# Side-chain replacements in a minibinder against an acyl dehydratase

The target is an acyl dehydratase from Alphaproteobacteria.

Target sequence: MQVTRIAKEAYQAGLGREIGVSRWIEIDQSRIDRFADCTGDRQYIHVDPARARRGPFGTTIAHGFLTLSLIPEMARDIPQMEGVTMSVNYGMNRMRFIAPVPVGSRIRGRFALTAFDELGPRDVQTTIAVTIEIEGAPKPAVVAEWLVRRHFGDGP

Starting binder sequence: SSLENEKKALENVFEKFDVALDIQYKLAKVQAEDAEKAEAKGLKPGGPDSPAQKKLKKALKKAFDKGDKAYKNLLKALEQFEKDAKKEKKKKAQ

Predicted complex (target, then binder):
């Protein structure tokens, strides 16, 4: 089972604490190139290693949005609430791109619960502080406040 | 409370990095202006830093150091779970 599930009350008791840390994900040039093709952002700092070596970062770097876009994948490694039948990536209150992510870096997400808002008897909005670490670096790649809405089913 | 401490630590991270990012933007603007002046004179881009660039780079380093410290403090606040797990392992090993 790839996803750990816990009772809603156990998850809610994590308020004010870190609720999980993802595995490391390597950001290789192939991943960057595929993101560039998908989005149309083919700036040389992302896709041209020879030119990027002479550029401001000394190597190619991941798109900031590529790094950000990995949050849902990283979140698969943290516990989920039992009984959730639908989740919505609702948005973010704020986020910042801080440090560049050089090609070959490993990144991971740290997730902390900062709010647990009951919107109705079967609906919850969580506010999750997300930081994306770069292995061996003092600065994070991303700091964000992530909003997820979760709907609970009637039960099995 | 741990919730209030976490919120304060997170707010401090955003505050400190916003200061640094604002300085970084100002530096980028001065770098672009200096590059335009150099190009207009037929000079190669990437020459030595102007006095304005040097001042902003120094301020930027100081601001990022404060951001890094704020981030480290947030990580400490977030690592309580891992510290508790290590304490339980040490108690069992005794």
């Amino acid at each position: 089972m790839q996803v750990t599930r816990i009772a809603k009350e156990a998850y809610q008791a994590g308020l004010g604490r870190e609720i999980g840390v993802s595995r490391w994900i390597e950001i290789d040039q192939s991943r960057i190139d595929r993101f560039a093709d998908c989005t149309g952002d083919r700036q040389y700092i992302h896709v041209d290693p020879a030119r990027a070596r002479r550029g401001p970062f000394g190597t190619t770097i991941a798109h900031g949005f590529l790094t950000l876009s990995l949050i849902p994948e990283m979140a698969r490694d943290i516990p989920q609430m039992e009984g959730v039948t639908m989740s919505v990536n609702y948005g973010m209150n704020r986020m910042r791109f801080i440090a560049p992510v050089p090609v070959g870096s490993r990144i991971r997400g740290r997730f902390a619960l900062t709010a647990f808002d009951e919107l109705g008897p079967r609906d919850v909005q969580t506010t999750i502080a997300v930081t994306i670490e770069i292995e061996g670096a003092p600065k994070p790649a991303v700091v964000a406040e992530w909003l997820v809405r979760r709907h609970f089913g009637d039960g099995p | 409370s741990s919730l209030e401490n976490e919120k304060k630590a997170l707010e401090n991270v955003f505050e400190k990095f916003d200061v640094a990012l604002d300085i970084q933007y100002k530096l980028a603007k001065v770098q672009a202006e200096d590059a335009e002046k150099a190009e207009a004179k037929g000079l190669k881009p990437g020459g030595p830093d102007s006095p304005a660039q040097k001042k902003l780079k120094k301020a930027l380093k100081k601001a990022f150091d404060k951001g890094d410290k704020a981030y480290k403090n947030l990580l400490k606040a977030l690592e309580q779970f891992e510290k508790d797990a290590k304490k339980e392992k040490k108690k069992k090993a005794q």

All structures and binding outcomes described here are computed predictions, and none comes from an experiment.

## 1. Leu75→Trp

Leu75→Trp, in the binder's second helix, ranks lower than the starting design, which therefore remains the template, the best design so far and the basis of the next variant. Leucine lies against target Arg110, whose side chain offers a nonpolar stretch below its charged tip. With tryptophan, the binder cannot be placed reliably, perhaps because the double ring needs too much room.

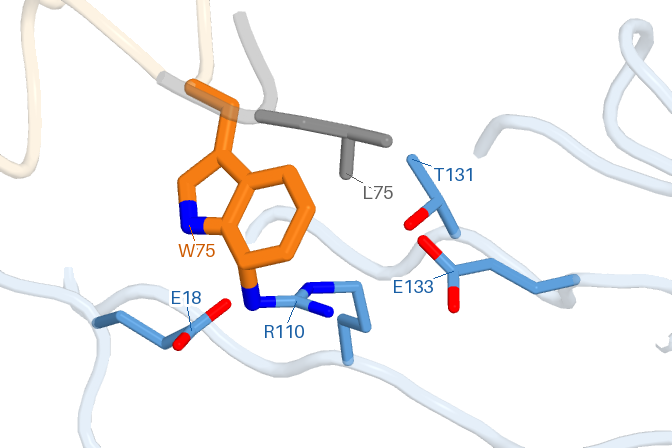
Leu75→Trp, with the old side chain in gray, the new one in orange, and target Glu18, Arg110, Thr131 and Glu133 in blue. Dashes in these pictures mark polar contacts in a single prediction; the description keeps to bonds found in a majority of the models.

## 2. Leu78→Lys

The predicted effect of Leu78→Lys, a turn further along the same helix, is negative. The template's leucine rests against target Glu18 and Ala112. Lysine could in principle pair with the glutamate, but the modelled complex is too uncertain to show this. A branched, nonpolar side chain probably suits the alanine's surface better.

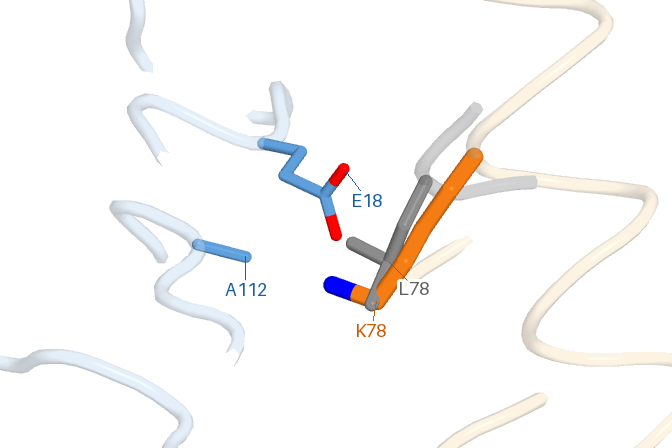
Leu78→Lys beside target Glu18 and Ala112.

## 3. Tyr71→Leu

The variant carrying Tyr71→Leu, also in the second helix, ranks lower. Tyrosine sits against target Thr131 and Pro140, while the leucine variant has no dependable placement. Aromatic rings often fit well against proline, and a shorter aliphatic side chain may fail to cover the same surface.

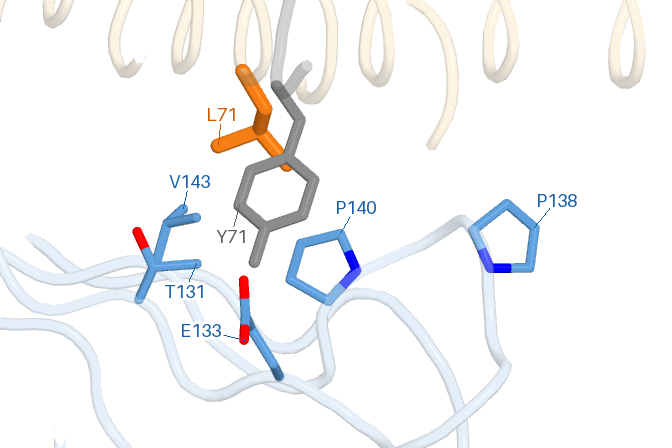
Tyr71→Leu with target Thr131, Glu133, Pro138, Pro140 and Val143.

## 4. Phe64→Ile

Phe64→Ile has a negative predicted effect. From the second helix, phenylalanine leans on Lys139 in a target loop. Isoleucine's contacts cannot be read with confidence, but since both residues are hydrophobic, the result suggests that reach or a flat face matters beside this lysine.

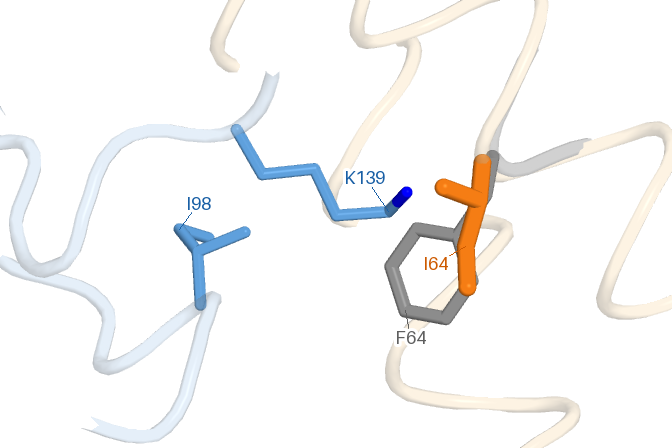
Phe64→Ile, with the variant laid onto the template's pose, near target Ile98 and Lys139.

## 5. Glu11→His

In the binder's first helix, Glu11→His ranks lower than the template. Glutamate forms a salt bridge, a close pairing of opposite charges, with Arg94 on a target strand. Histidine is mostly uncharged at neutral pH, so losing that attraction is a likely cause, although the variant's own geometry is uncertain.

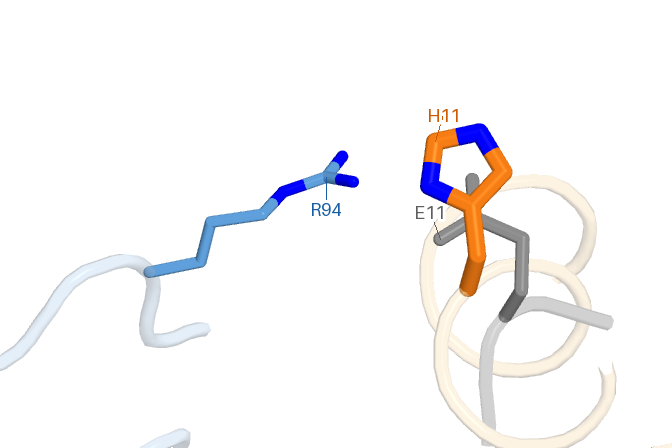
Glu11→His opposite target Arg94.

## 6. Glu6→Asn

Glu6→Asn leaves the ranking essentially unchanged and is not carried forward. Early in the first helix, glutamate contacts target Gly16 and Thr114 and hydrogen-bonds to the backbone of target Arg17. Asparagine bonds to the backbone of Gly16 instead. One polar contact with this loop appears to serve about as well as another, with no need for a negative charge.

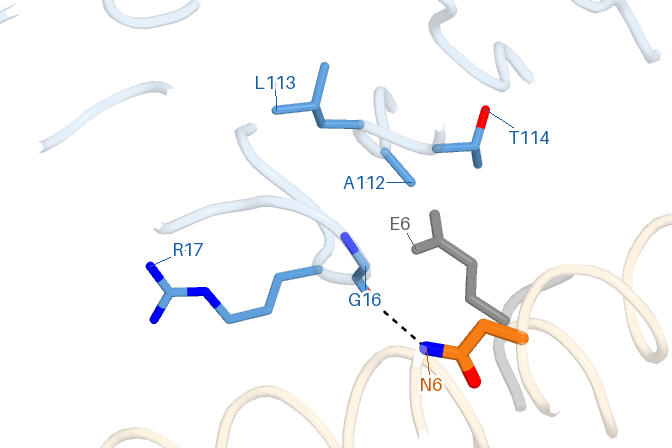
Glu6→Asn among target Gly16, Arg17, Ala112, Leu113 and Thr114.

## 7. Leu10→Gly

For Leu10→Gly, the predicted effect is negative. Leucine extends from the first helix to Ala129 and Glu145 on the target's strands, and the variant has no well-defined position on that surface. Glycine removes the side chain and also tends to loosen a helix, so either lost packing or added flexibility could be responsible.

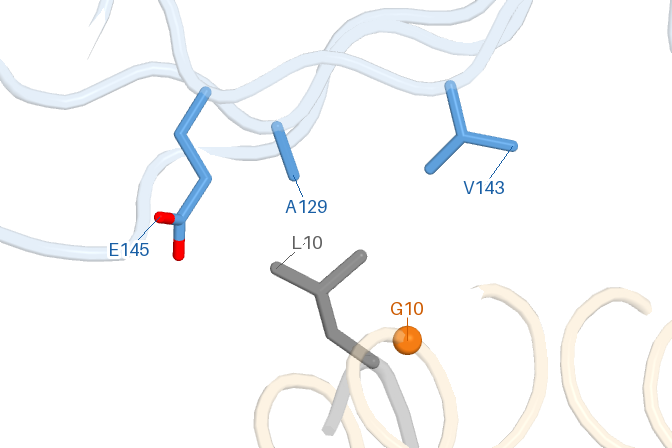
Leu10→Gly, superimposed on the template's pose, with target Ala129, Val143 and Glu145.

## 8. Tyr71→Phe

Tyr71→Phe ranks lower. The replacement keeps the ring that meets target Thr131 and Pro140 in the template and removes only the hydroxyl, yet the binder's placement becomes unreliable. Leucine and phenylalanine both lack that polar group, which suggests that the position needs it as well as hydrophobic bulk.

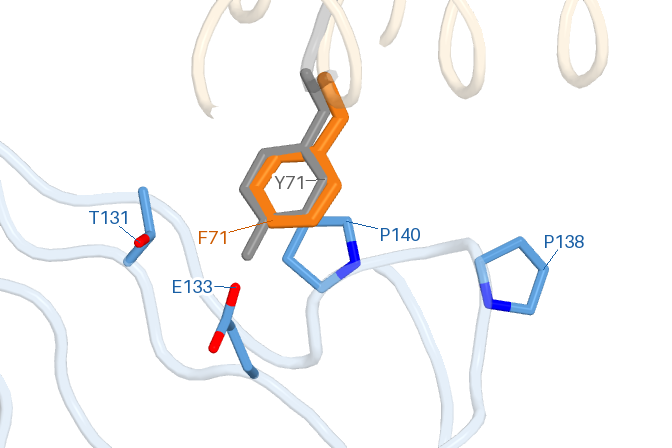
Tyr71→Phe alongside target Thr131, Glu133, Pro138 and Pro140.

## 9. Ser2→Ala

At the start of the first helix, Ser2→Ala is roughly neutral, and the template keeps its serine. That residue only grazes target Leu15 and Gly16, and alanine stays in faint contact with Gly16. Exchanging small side chains at the rim of the interface seems to matter little here.

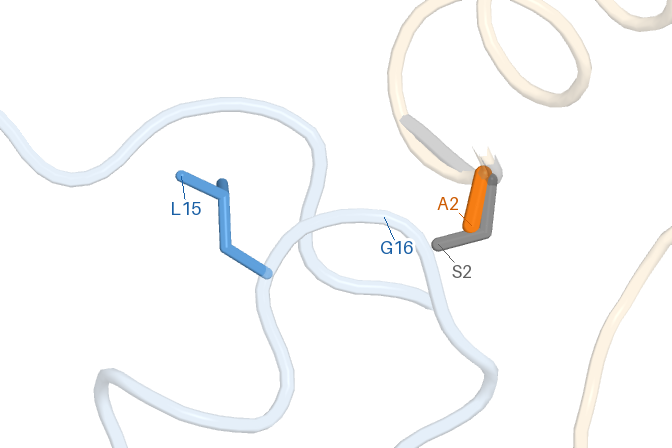
Ser2→Ala next to target Leu15 and Gly16.

## 10. Phe17→Trp

The ranking falls with Phe17→Trp. This first-helix phenylalanine nestles against target Ile98 and Pro140, a nonpolar patch formed by loops. Tryptophan is also aromatic, but gives no trustworthy arrangement of the complex. The patch may fit a single ring better than a wider, fused pair.

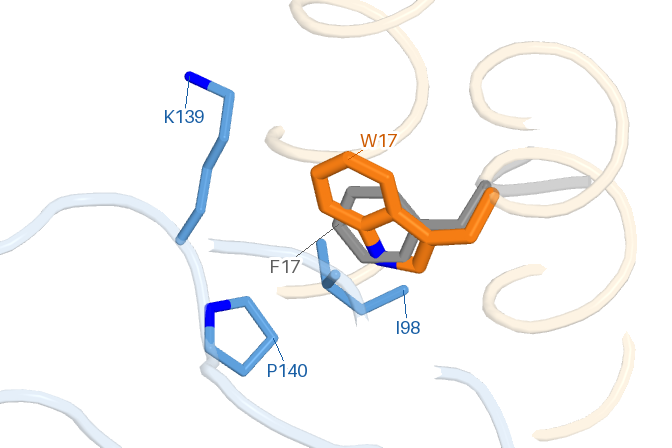
Phe17→Trp with target Ile98, Lys139 and Pro140.

## 11. Asp18→Ala

The predicted effect of Asp18→Ala is negative. In the template, this first-helix aspartate makes a salt bridge with target Arg96. Where alanine would sit is unclear, but its methyl group cannot supply the charge. Its greater tendency to form helices apparently does not make up for the loss.

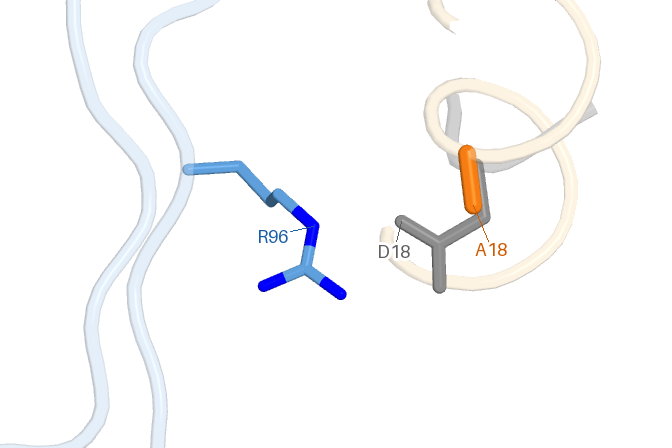
Asp18→Ala opposite target Arg96.

## 12. Leu3→Arg

Leu3→Arg yields a variant that ranks lower. Near the beginning of the first helix, leucine tucks against target Leu15, Gly16 and Thr114. A long, charged side chain is plausibly a poor match for this uncharged patch, though the prediction is too uncertain to assign contacts to the arginine.

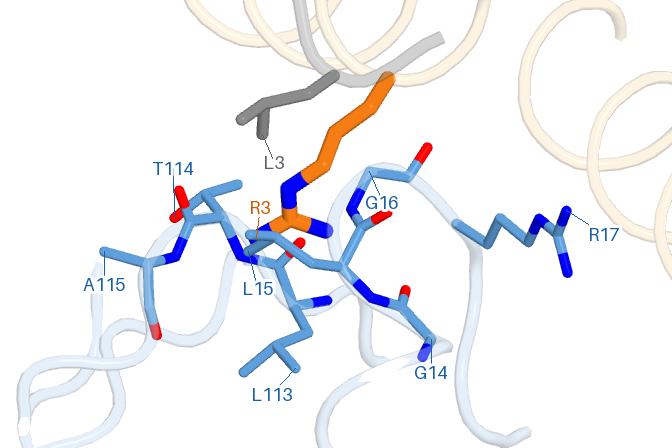
Leu3→Arg, overlaid on the template's pose, near target Leu15, Gly16, Arg17 and Thr114.

## 13. Asp18→Trp

Asp18→Trp ranks below the template. It removes the salt bridge to target Arg96, and although tryptophan can stack against arginine, no convincing bound arrangement emerges. With both a small and a large uncharged replacement faring worse, the negative charge is the likeliest thing this position needs.

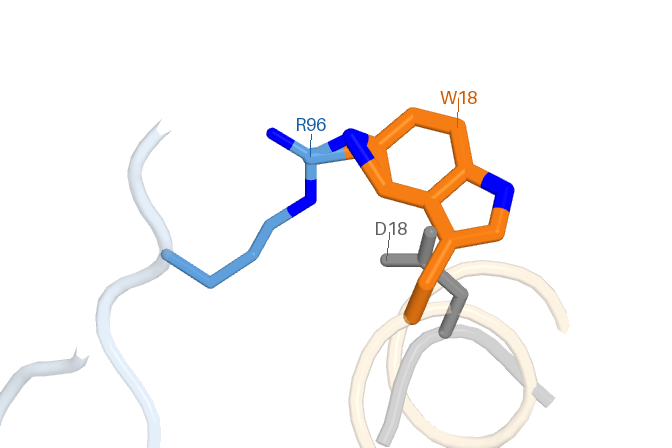
Asp18→Trp beside target Arg96.

## 14. Lys7→Arg

Lys7→Arg, in the first helix, has a negative predicted effect. Lysine only brushes target Thr114, and arginine preserves its charge, yet the variant cannot be positioned with confidence. The contacts do not explain this result.

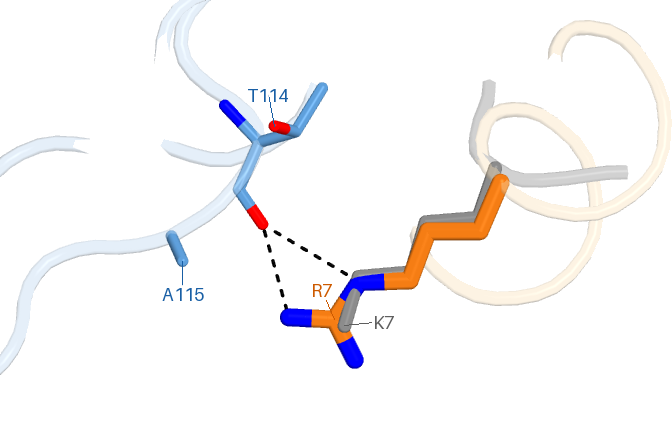
Lys7→Arg near target Thr114 and Ala115.

## 15. Glu6→Val

Glu6→Val ranks higher, and this variant becomes the template. Glutamate's closer contact with target Gly16 and Thr114 gives way to a light touch, and its hydrogen bond to the backbone of target Arg17 disappears, so the contacts alone do not account for the gain. Since asparagine makes no difference here, removing the charge seems insufficient. A compact, nonpolar side chain may simply cost less to shield from water.

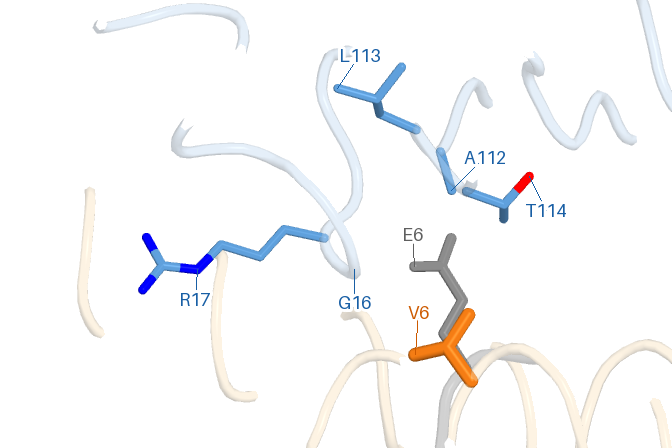
Glu6→Val among target Gly16, Arg17, Ala112, Leu113 and Thr114.

## 16. Leu3→Arg

Made on the template that now carries Val6, Leu3→Arg again has a negative predicted effect, and leucine stays. Arginine keeps the contact with target Leu15 but loses those with Gly16 and Thr114. Elsewhere, binder Glu11 comes close to the like-charged target Glu145. Poorer local packing and this repulsion may both contribute.

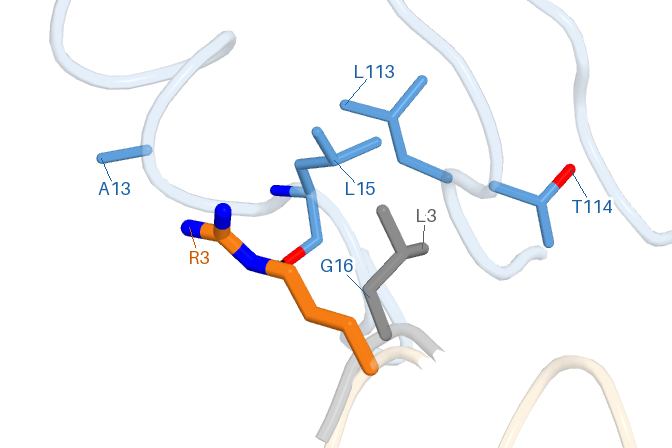
Leu3→Arg with target Ala13, Leu15, Gly16, Leu113 and Thr114.

## 17. Phe81→Ala

Phe81→Ala, late in the second helix, ranks far higher and joins Val6 in the template. Phenylalanine presses against target Arg17, whereas alanine only skims Gly16 and Arg17. Binder Ala85, a turn further on, now settles against that arginine. The large ring may have been holding the helix away from the target loop, a reminder that a residue in contact is not necessarily helping.

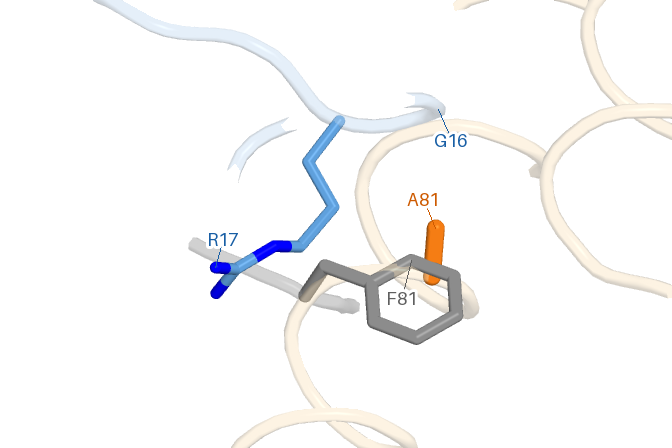
Phe81→Ala beside target Gly16 and Arg17.

## 18. Leu74→Tyr

The predicted effect of Leu74→Tyr is positive, and the replacement is kept. This second-helix leucine has no consistent contact with the target, while tyrosine reaches lightly to target Ala112, Ala129 and Thr131. Binder Leu78 meanwhile loses its packing against target Arg17 and Ala112. The longer side chain may fill space over the strands well enough to outweigh that loss.

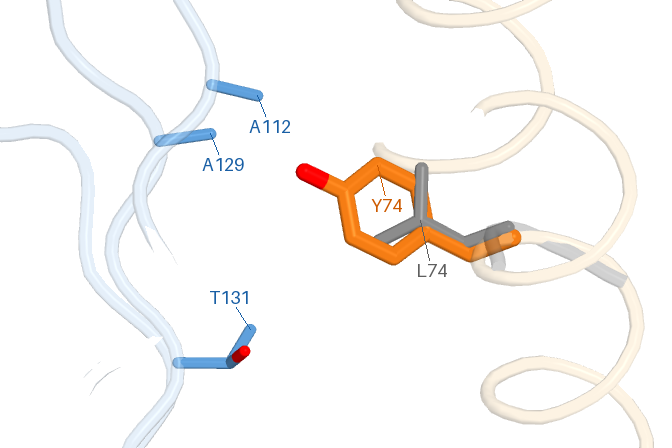
Leu74→Tyr with target Ala112, Ala129 and Thr131.

## The final design

The best design carries Glu6→Val/Leu74→Tyr/Phe81→Ala. It ranks far higher than the start, and its interface is predicted with confidence.

Final binder sequence: SSLENVKKALENVFEKFDVALDIQYKLAKVQAEDAEKAEAKGLKPGGPDSPAQKKLKKALKKAFDKGDKAYKNYLKALEQAEKDAKKEKKKKAQ

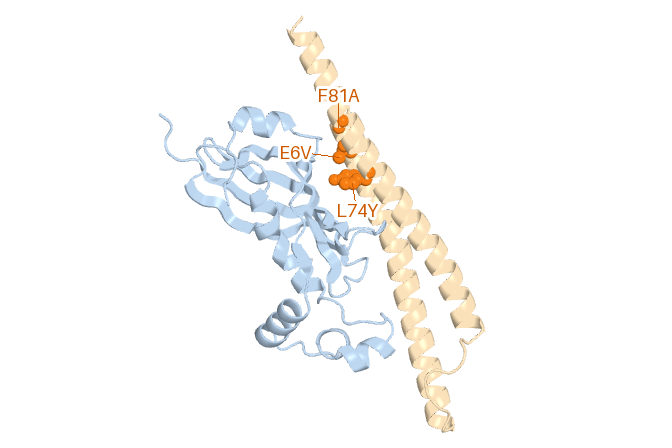
The whole final complex, with the target in pale blue, the binder in pale orange and the side chains that differ from the start as orange spheres.

## What this target wants from a binder

The predictions favor a nonpolar face on the binder's first helix. Leu3 covers target Leu15, Gly16 and Thr114, Leu10 meets target Ala129 and Glu145, and Phe17 fits against target Ile98, Lys139 and Pro140. Binder Val13, Phe14 and Leu21 complete this face around target Val143 and Arg96, although no variant tests them. Alongside it, acidic side chains are favored at binder positions 11 and 18, paired with target Arg94 and Arg96 respectively.

On the second helix, the favored residues are Phe64 against target Lys139, Leu75 against target Arg110 and Leu78 against target Glu18. Binder Tyr71 hydrogen-bonds to target Thr131 and Glu133 in the final model, consistent with a role for its hydroxyl. Binder Asp68 and Glu82, both untested, form salt bridges with target Lys139 and Arg17.

Near the target's Gly16 and Arg17, the predictions prefer compact, nonpolar binder residues: valine at position 6 and especially alanine at 81. Over the neighboring strands, they prefer tyrosine to leucine at binder position 74. They argue against removing the binder's acids at 11 and 18, introducing positive charge at 3 or 78, enlarging 17 or 75 to tryptophan, trimming 10, 64 or 71, and exchanging Lys7 for arginine.